# Nanobody mutations at the interface with a DUF1801 protein

The target is a DUF1801 domain-containing protein from an Ignavibacteria bacterium.

Target sequence: METKTTTIDQYLKTVDADKRRVLEDIRSSIRALVPDAVECINYGVPTFKLNGKNLIHFAAAKNHCSLFPGPGAIAAFSEELTAFATSKGTIRFTVESPLPKSLVRKIVKHLVEKTSSRA

Starting nanobody, numbered sequentially along the chain: QVQLVESGGGLVQAGGSLRLSCAASGIDIDDYAMGWYRQAPGKERELVAGILHDEDLTYYADSVKGRFTISRDNAKNTVYLQMNSLKPEDTAVYYCAAGDMDDFDFDYWGQGTQVTVSS

Predicted structure:
């Protein structure tokens, strides 16, 4: 991680252009769907917070990109995620096989509903 | 009854190396973000290194970048901090921590292990 990346804009400037484009699409989808979410960098990765709590994270890695929607979301969308490498809290994707926009929107909507239900 | 038990601390001369270990029980570290914090006398605790659920994604404080490496061995349920080129300012109690991937707030903490770097 480069020193002193404090905004998502600054973070994305350090990312290869092809990965930057794919992550910008995800960022734009989240901003459009959750206009009250606040952008930040948490533990070195782009983060959206809603109502003071982390909603979702994303990042560029060396050979892939990742979305961090948490284990509940991955379980809920497991059938839609069969084409992607997942761990319990992370979805990996590539520039060549990006997450479909509709799936990103469904995941984010799910997370917003869970956040509202809890508090 | 979650336990995180640090080991590998001790006294070392400047320029030397130490490898800290954090053995976990009561949780599966594969499900958590793991981190190493340190606290020097009279200072606030600081995050030194973190490893996200996606093991290719790591975080390092600027003061240790290039010298410290975090890793995990899921088969042994253990997280490591390889500390190279140690400096007197690295002297601190080092704590292992585990947190929820959804929140990145660390819920579980070890007892700490002392690292002392003499000049």
């Amino acid at each position: 991680m480069e020193t002193k990346t404090t905004t998502i804009d600054q973070y994305l400037k350090t990312v290869d252009a092809d990965k930057r484009r794919v992550l910008e699409d995800i960022r734009s989808s989240i901003r459009a769907l959750v206009p009250d979410a606040v952008e930040c960098i948490n533990y070195g990765v782009p983060t959206f917070k809603l109502n003071g709590k982390n909603l979702i994270h994303f990042a560029a890695a060396k050979n892939h990109c990742s979305l961090f929607p948490g284990p509940g979301a991955i379980a809920a969308f497991s059938e839609e995620l069969t084409a992607f490498a997942t761990s319990k809290g992370t979805i990996r994707f590539t520039v060549e096989s990006p997450l479909p926009k509709s799936l990103v929107r469904k995941i984010v909507k799910h997370l917003v509903e869970k956040t509202s239900s809890r508090a | 009854q979650v336990q995180l038990v640090e080991s590998g601390g001790g006294l070392v001369q400047a320029g030397g190396s130490l490898r800290l270990s954090c053995a976990a029980s009561g949780i599966d570290i594969d499900d958590y973000a793991m981190g190493w914090y340190r606290q020097a006398p009279g200072k606030e605790r600081e995050l030194v290194a973190g490893i996200l659920h996606d093991e290719d994604l790591t975080y390092y404080a600027d003061s240790v970048k290039g010298r410290f490496t975090i890793s995990r061995d899921n088969a042994k349920n253990t997280v490591y901090l390889q500390m190279n080129s140690l400096k007197p300012e690295d002297t601190a109690v080092y704590y292992c921590a585990a947190g929820d991937m959804d929140d990145f707030d660390f819920d579980y903490w070890g007892q700490g292990t002392q690292v002392t770097v003499s000049s």

All structures and binding effects described here are computed rather than measured.

## CDR2 near target Phe68 and His64

What Leu52Glu produces in the starting design is weaker predicted binding. Binder Leu52 rests against target Phe68, whereas the glutamate variant cannot be placed reliably. A charge is probably ill suited to this aromatic surface.

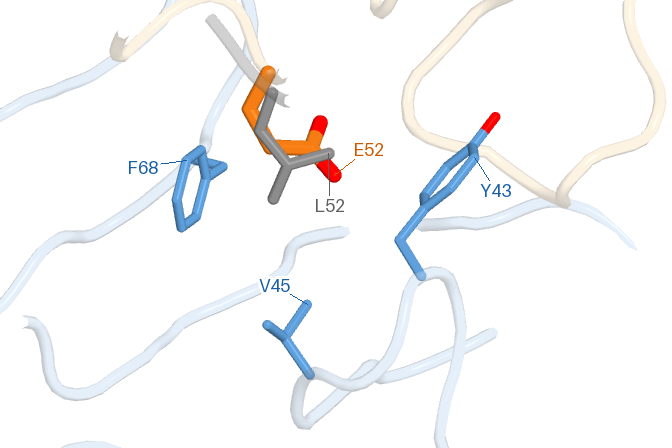
Leu52Glu beside target Tyr43, Val45 and Phe68, with the old side chain gray, the new one orange and target residues blue. Here and below, any dashes link polar atoms that lie close in one sampled model; the discussion ignores those that don't recur across predictions.

Given Asp56Leu, the variant is expected to fall short of the running best, still the starting design. Binder Asp56 lies against target His64. The variant has no dependable binding geometry, so its contacts offer no explanation.

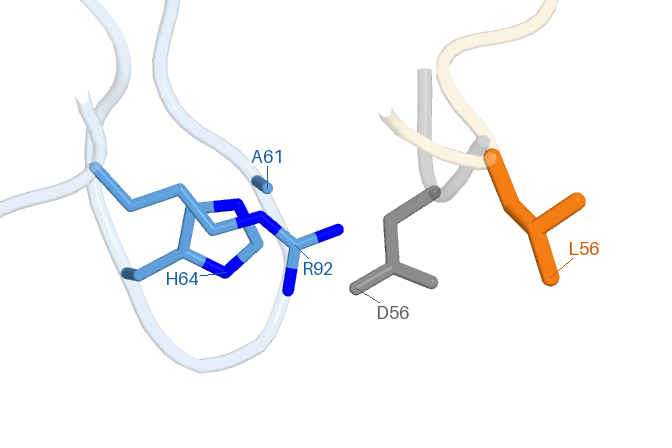
Asp56Leu laid onto the earlier pose, with target Ala61, His64 and Arg92.

## CDR3 along target Asn42, Tyr43 and Asn54

Summary for Phe104Glu: a large predicted improvement. Binder Phe104 contacts target Tyr43 and His57, while glutamate instead makes a backbone hydrogen bond with target Asn42 and a salt bridge with Lys49. Binder Ala33 and Met101 also meet target Tyr43 as binder Leu47 leaves it. Charge pairing and repacking may both contribute, and this variant becomes the running best.

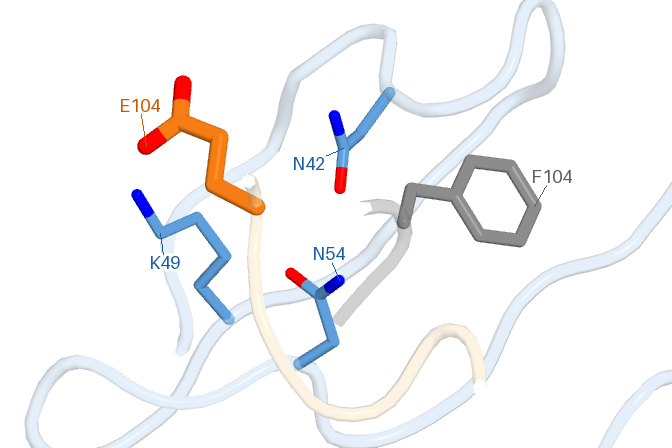
Phe104Glu with target Asn42, Lys49 and Asn54, the old binder laid onto the new pose.

Against the target, the variant with Asp28Thr, Asp103Thr, Glu104Phe and Phe106Tyr is predicted to perform far worse than the running best. It has no reliable pose. The replaced binder residues Asp28, Asp103 and Glu104 pair with target Lys88, Lys53 and Lys49, respectively, so lost charge complementarity is a plausible cause.

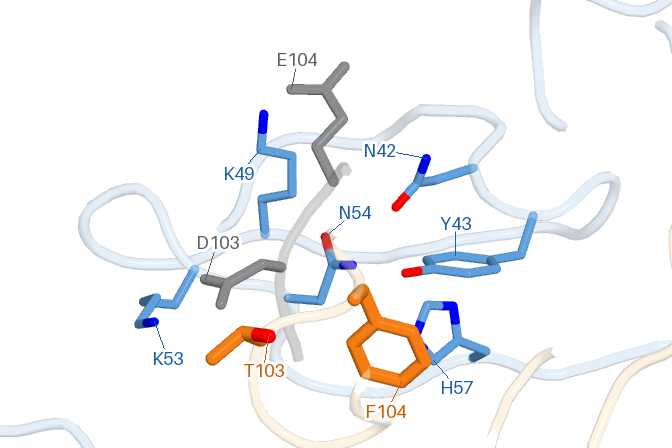
Glu104Phe and Asp103Thr laid onto the earlier pose, near target Asn42, Tyr43, Lys49 and Lys53.

It seems from the prediction that Asp102Trp, placed in the running best, is unfavorable to binding. Binder Asp102 shares a backbone hydrogen bond with target Asn54. Tryptophan instead bonds to the backbone of target Phe68 and covers Pro69, Gly70, Pro71 and Gly89. However, binder Asp103 loses its salt bridge and Glu104 its backbone hydrogen bond, which may outweigh the added packing.

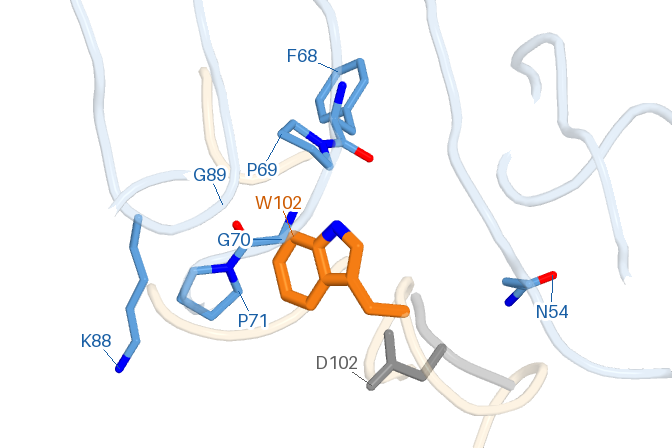
Asp102Trp with target Asn54, Phe68, Pro69, Gly70, Pro71 and Gly89.

What Phe106Ile produces is weaker modelled binding. Binder Phe106 sits against target Tyr43, which isoleucine only grazes, and binder residues 102 to 104 lose polar contacts. The ring may help hold CDR3 in place.

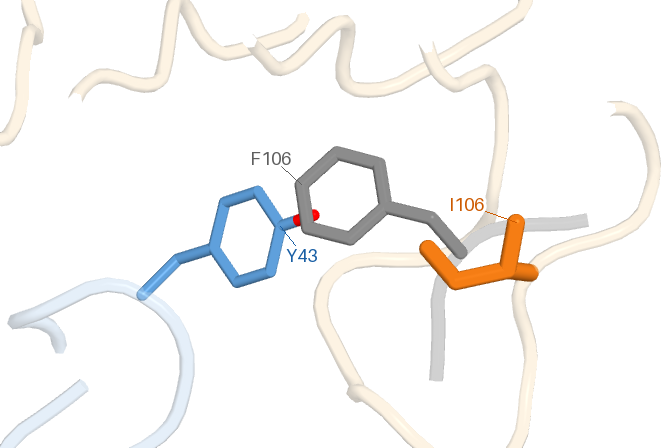
Phe106Ile beside target Tyr43.

## The loops facing target Arg92, Lys88 and Tyr43

Given Asp54Tyr, Asp56Val, Leu57Gly and Phe106Asp, the variant is expected to fall far short of the running best. Both binder aspartates pair with target Arg92, and Asp54 also hydrogen-bonds to target His64 and Ser66. Binder Leu57 and Phe106 supply nonpolar packing. With all these replaced, no convincing pose emerges, and no single mutation can be blamed.

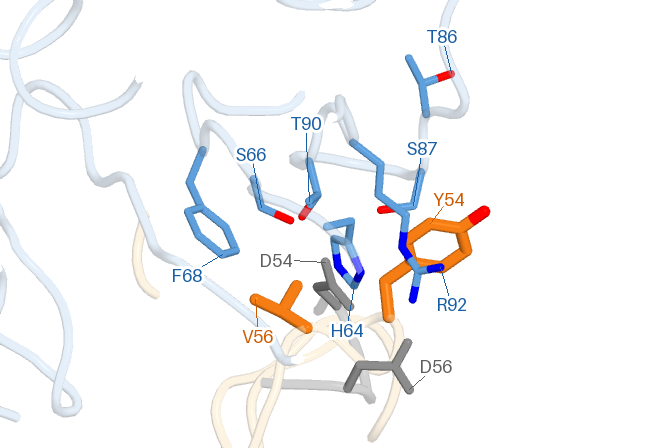
Asp54Tyr and Asp56Val near target His64, Ser66, Phe68 and Arg92.

Summary for Asp28Thr: a neutral change in predicted binding. Binder Asp28 in CDR1 forms a salt bridge with target Lys88, while threonine makes no lasting contact. That bridge appears dispensable, and the mutation is not kept.

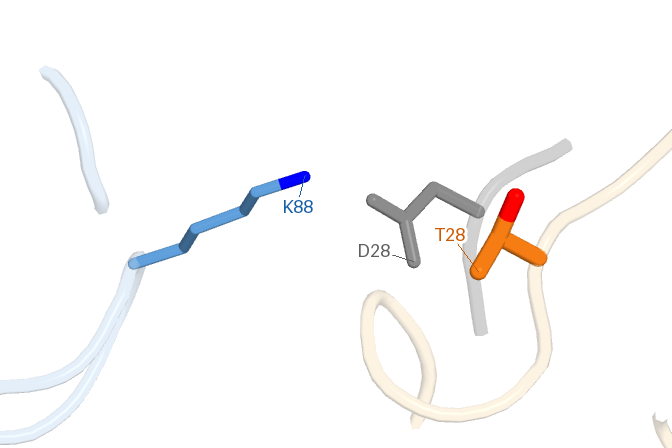
Asp28Thr beside target Lys88.

Against the target, the Gly99Tyr variant is computed to perform far worse than the running best. Binder Gly99 in CDR3 scarcely reaches target Tyr43. Tyrosine makes that contact, but binder Tyr59 loses it, and binder Asp102 and Glu104 lose backbone hydrogen bonds. The added ring may crowd its neighbors.

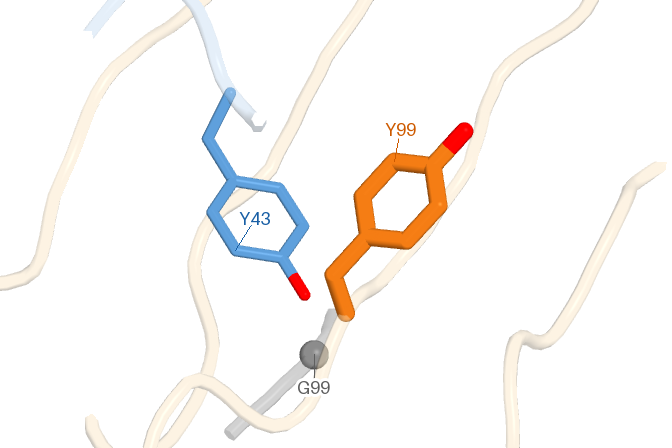
Gly99Tyr beside target Tyr43.

## Packing around target Phe68 and Tyr43

Leu57Ile, placed in the running best, seems favorable to predicted binding and is carried forward with Phe104Glu. Both side chains at this CDR2 position contact target Ala59, Ala61 and Phe68, so the contacts do not explain the gain.

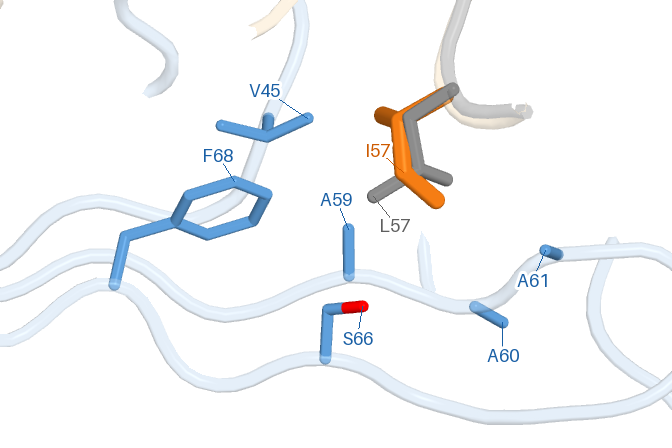
Leu57Ile with target Ala59, Ala61 and Phe68.

What Asp31Val, Ala33Asp, Leu52Ile and Tyr59Trp together produce is much weaker predicted binding, with no trustworthy pose. The set removes the salt bridge from binder Asp31 to target Lys88 and puts a charge where binder Ala33 meets target Tyr43. It also reshapes binder Leu52, on target Val45 and Phe68, and binder Tyr59, on target Tyr43 and Gly44. Any of these could contribute.

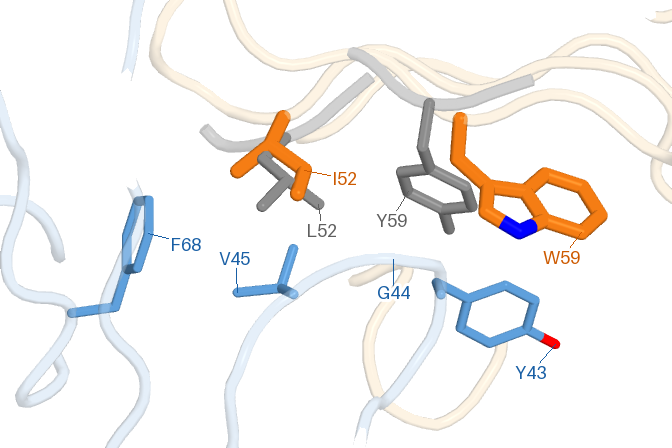
Leu52Ile and Tyr59Trp with target Tyr43, Gly44, Val45 and Phe68.

Given Asp102Trp, now alongside Ile57, the variant is again expected to fall short of the running best. Tryptophan trades the backbone bond with target Asn54 for the same proline and glycine patch. Binder Asp103 loses its bonds to target Tyr43 and Lys53, again suggesting a cost to the surrounding loop.

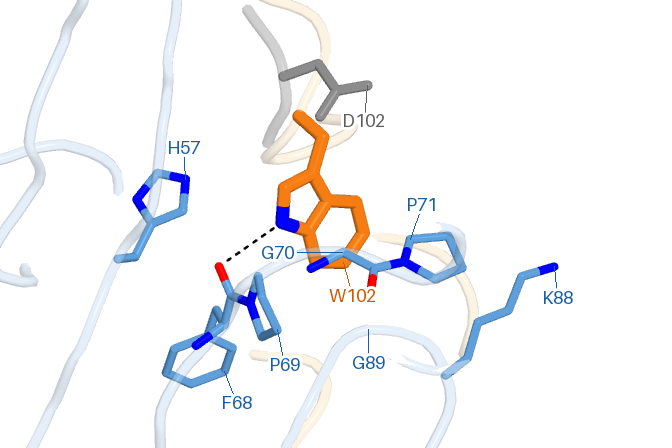
Asp102Trp with target Phe68, Pro69, Gly70, Pro71 and Gly89.

Summary for Gly99Trp: a large predicted setback. Where glycine makes only a glancing contact, tryptophan presses on target Tyr43 and reaches Met1, while binder Ala33 and Tyr59 lose their hold on that tyrosine. As with Gly99Tyr, a bulky ring seems to displace existing contacts.

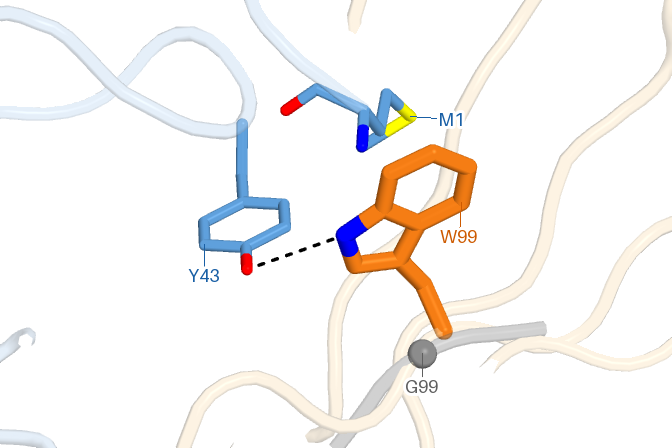
Gly99Trp with target Met1 and Tyr43.

Against the target, the Leu52Ile variant is predicted to perform far worse than the running best. Isoleucine still contacts target Val45 and Phe68, but the binder shifts, and its Glu55 takes over from Asp54 in bonding to target His64 and Ser66. Branching nearer the backbone may fit poorly here. This mutation could also account for the setback in the earlier set containing it.

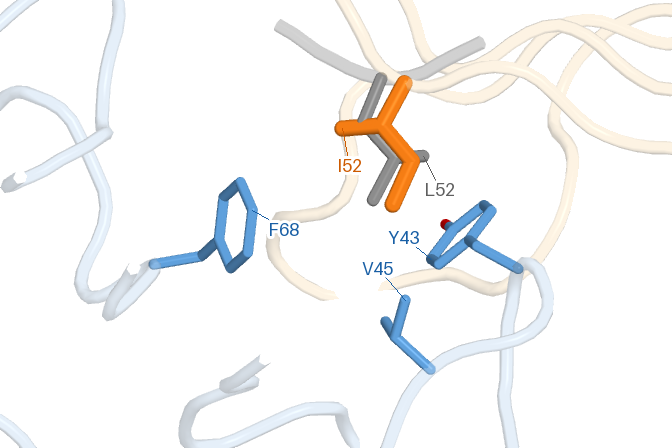
Leu52Ile with target Tyr43, Val45 and Phe68.

It seems that His53Pro, Glu55Pro, Gly99Lys and Asp102Trp, placed together in the running best, are favorable to predicted binding, and all are carried forward. The CDR2 prolines, like the residues they replace, hardly engage the target, though they may stiffen the loop. Binder Lys99 lies against target Tyr43, where its flexible chain may fit better than a ring. Binder Trp102 covers the same patch as before and also packs against target His57 and Phe68. The backbone bond with target Tyr43 passes from binder Asp103 to Asp100. Because Asp102Trp alone is unfavorable, the gain appears to depend on its companions, whose roles are not separated.

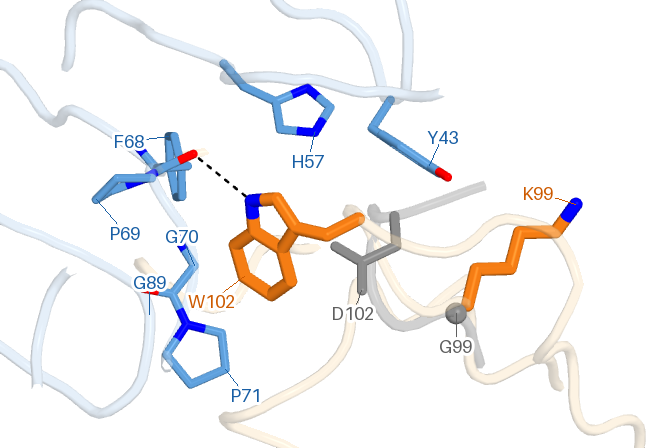
Asp102Trp and Gly99Lys with target Tyr43, His57, Phe68, Pro69 and Pro71.

## The polar patch at target His64 and Arg92

What Asp56Gly produces is weaker computed binding. Binder Asp56 touches target His64 and forms a salt bridge with Arg92. Glycine keeps neither contact and may also loosen the loop.

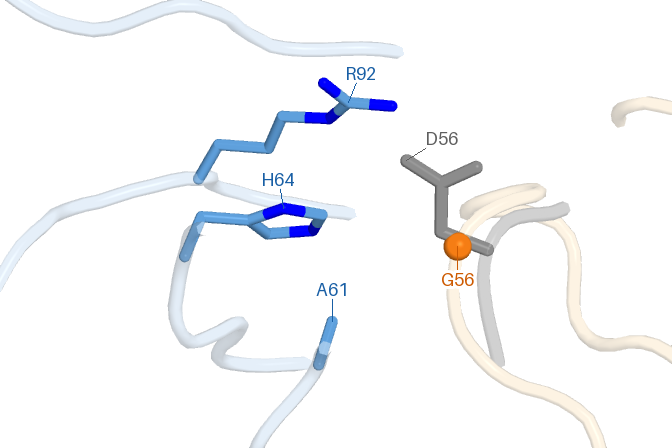
Asp56Gly with target Ala61, His64 and Arg92.

Given Asp56Phe, the variant is expected to roughly equal the running best, which stays unchanged. Phenylalanine gives up the bridge to target Arg92 but stays against His64. Ring packing may compensate, although hydrophobicity alone seems insufficient, since leucine here is unfavorable in the starting design.

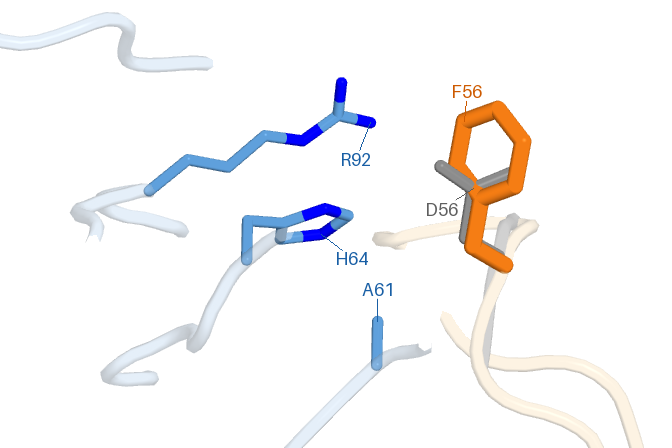
Asp56Phe with target Ala61, His64 and Arg92.

Summary for Asp31Gly, Asp54Thr, Asp56Gln and Tyr59Phe: a large predicted setback. Packing against target Phe68, His64 and Tyr43 survives. The salt bridges to target Lys88 and Arg92 disappear, as do the hydrogen bonds to His64 and Ser66 and the contact with Gly44. These interactions probably matter collectively.

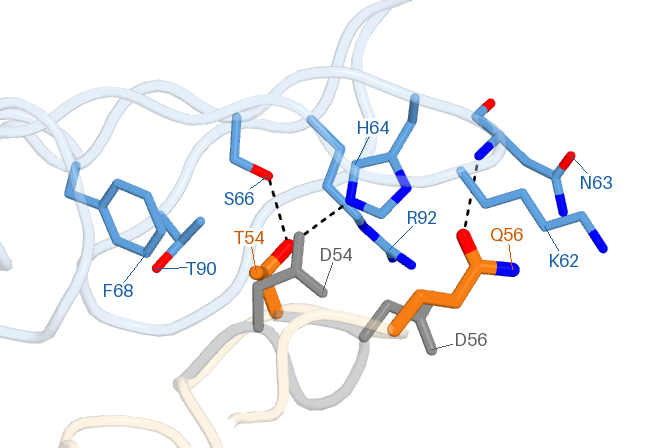
Asp54Thr and Asp56Gln near target His64, Ser66, Phe68 and Arg92.

## The whole interface

The best design carries His53Pro, Glu55Pro, Leu57Ile, Gly99Lys, Asp102Trp and Phe104Glu. It has a confidently modelled interface and is predicted to bind far better than the start.

Final sequence: QVQLVESGGGLVQAGGSLRLSCAASGIDIDDYAMGWYRQAPGKERELVAGILPDPDITYYADSVKGRFTISRDNAKNTVYLQMNSLKPEDTAVYYCAAKDMWDEDFDYWGQGTQVTVSS

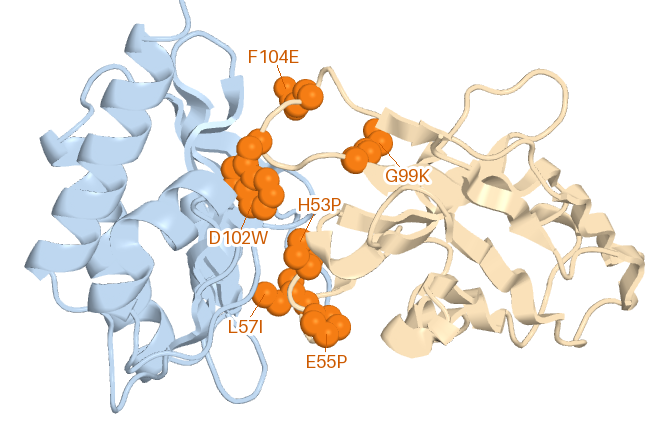
The final complex, with the target pale blue, the binder pale orange and side chains that differ from the start as orange spheres.

The predictions favor close packing around target Tyr43 and Phe68, supplied by binder Ala33, Leu52, Ile57, Tyr59 and Met101. Shape matters as well as hydrophobicity: leucine is preferred at binder position 52, but isoleucine at 57.

Around this center, they favor acidic binder residues facing the target's basic ones. The clearest case is binder Glu104 opposite target Lys49. Binder Asp54 and Asp31, opposite target Arg92 and Lys88, are supported only by combined mutations, while binder position 56 accepts aspartate or phenylalanine. Binder Trp102 is favored only in the company of Pro53, Pro55 and Lys99.

In the binder, the predictions disfavor glutamate or isoleucine at 52, glycine or leucine at 56, large aromatic residues at 99 and isoleucine at 106. New packing is best judged together with the neighboring contacts it displaces.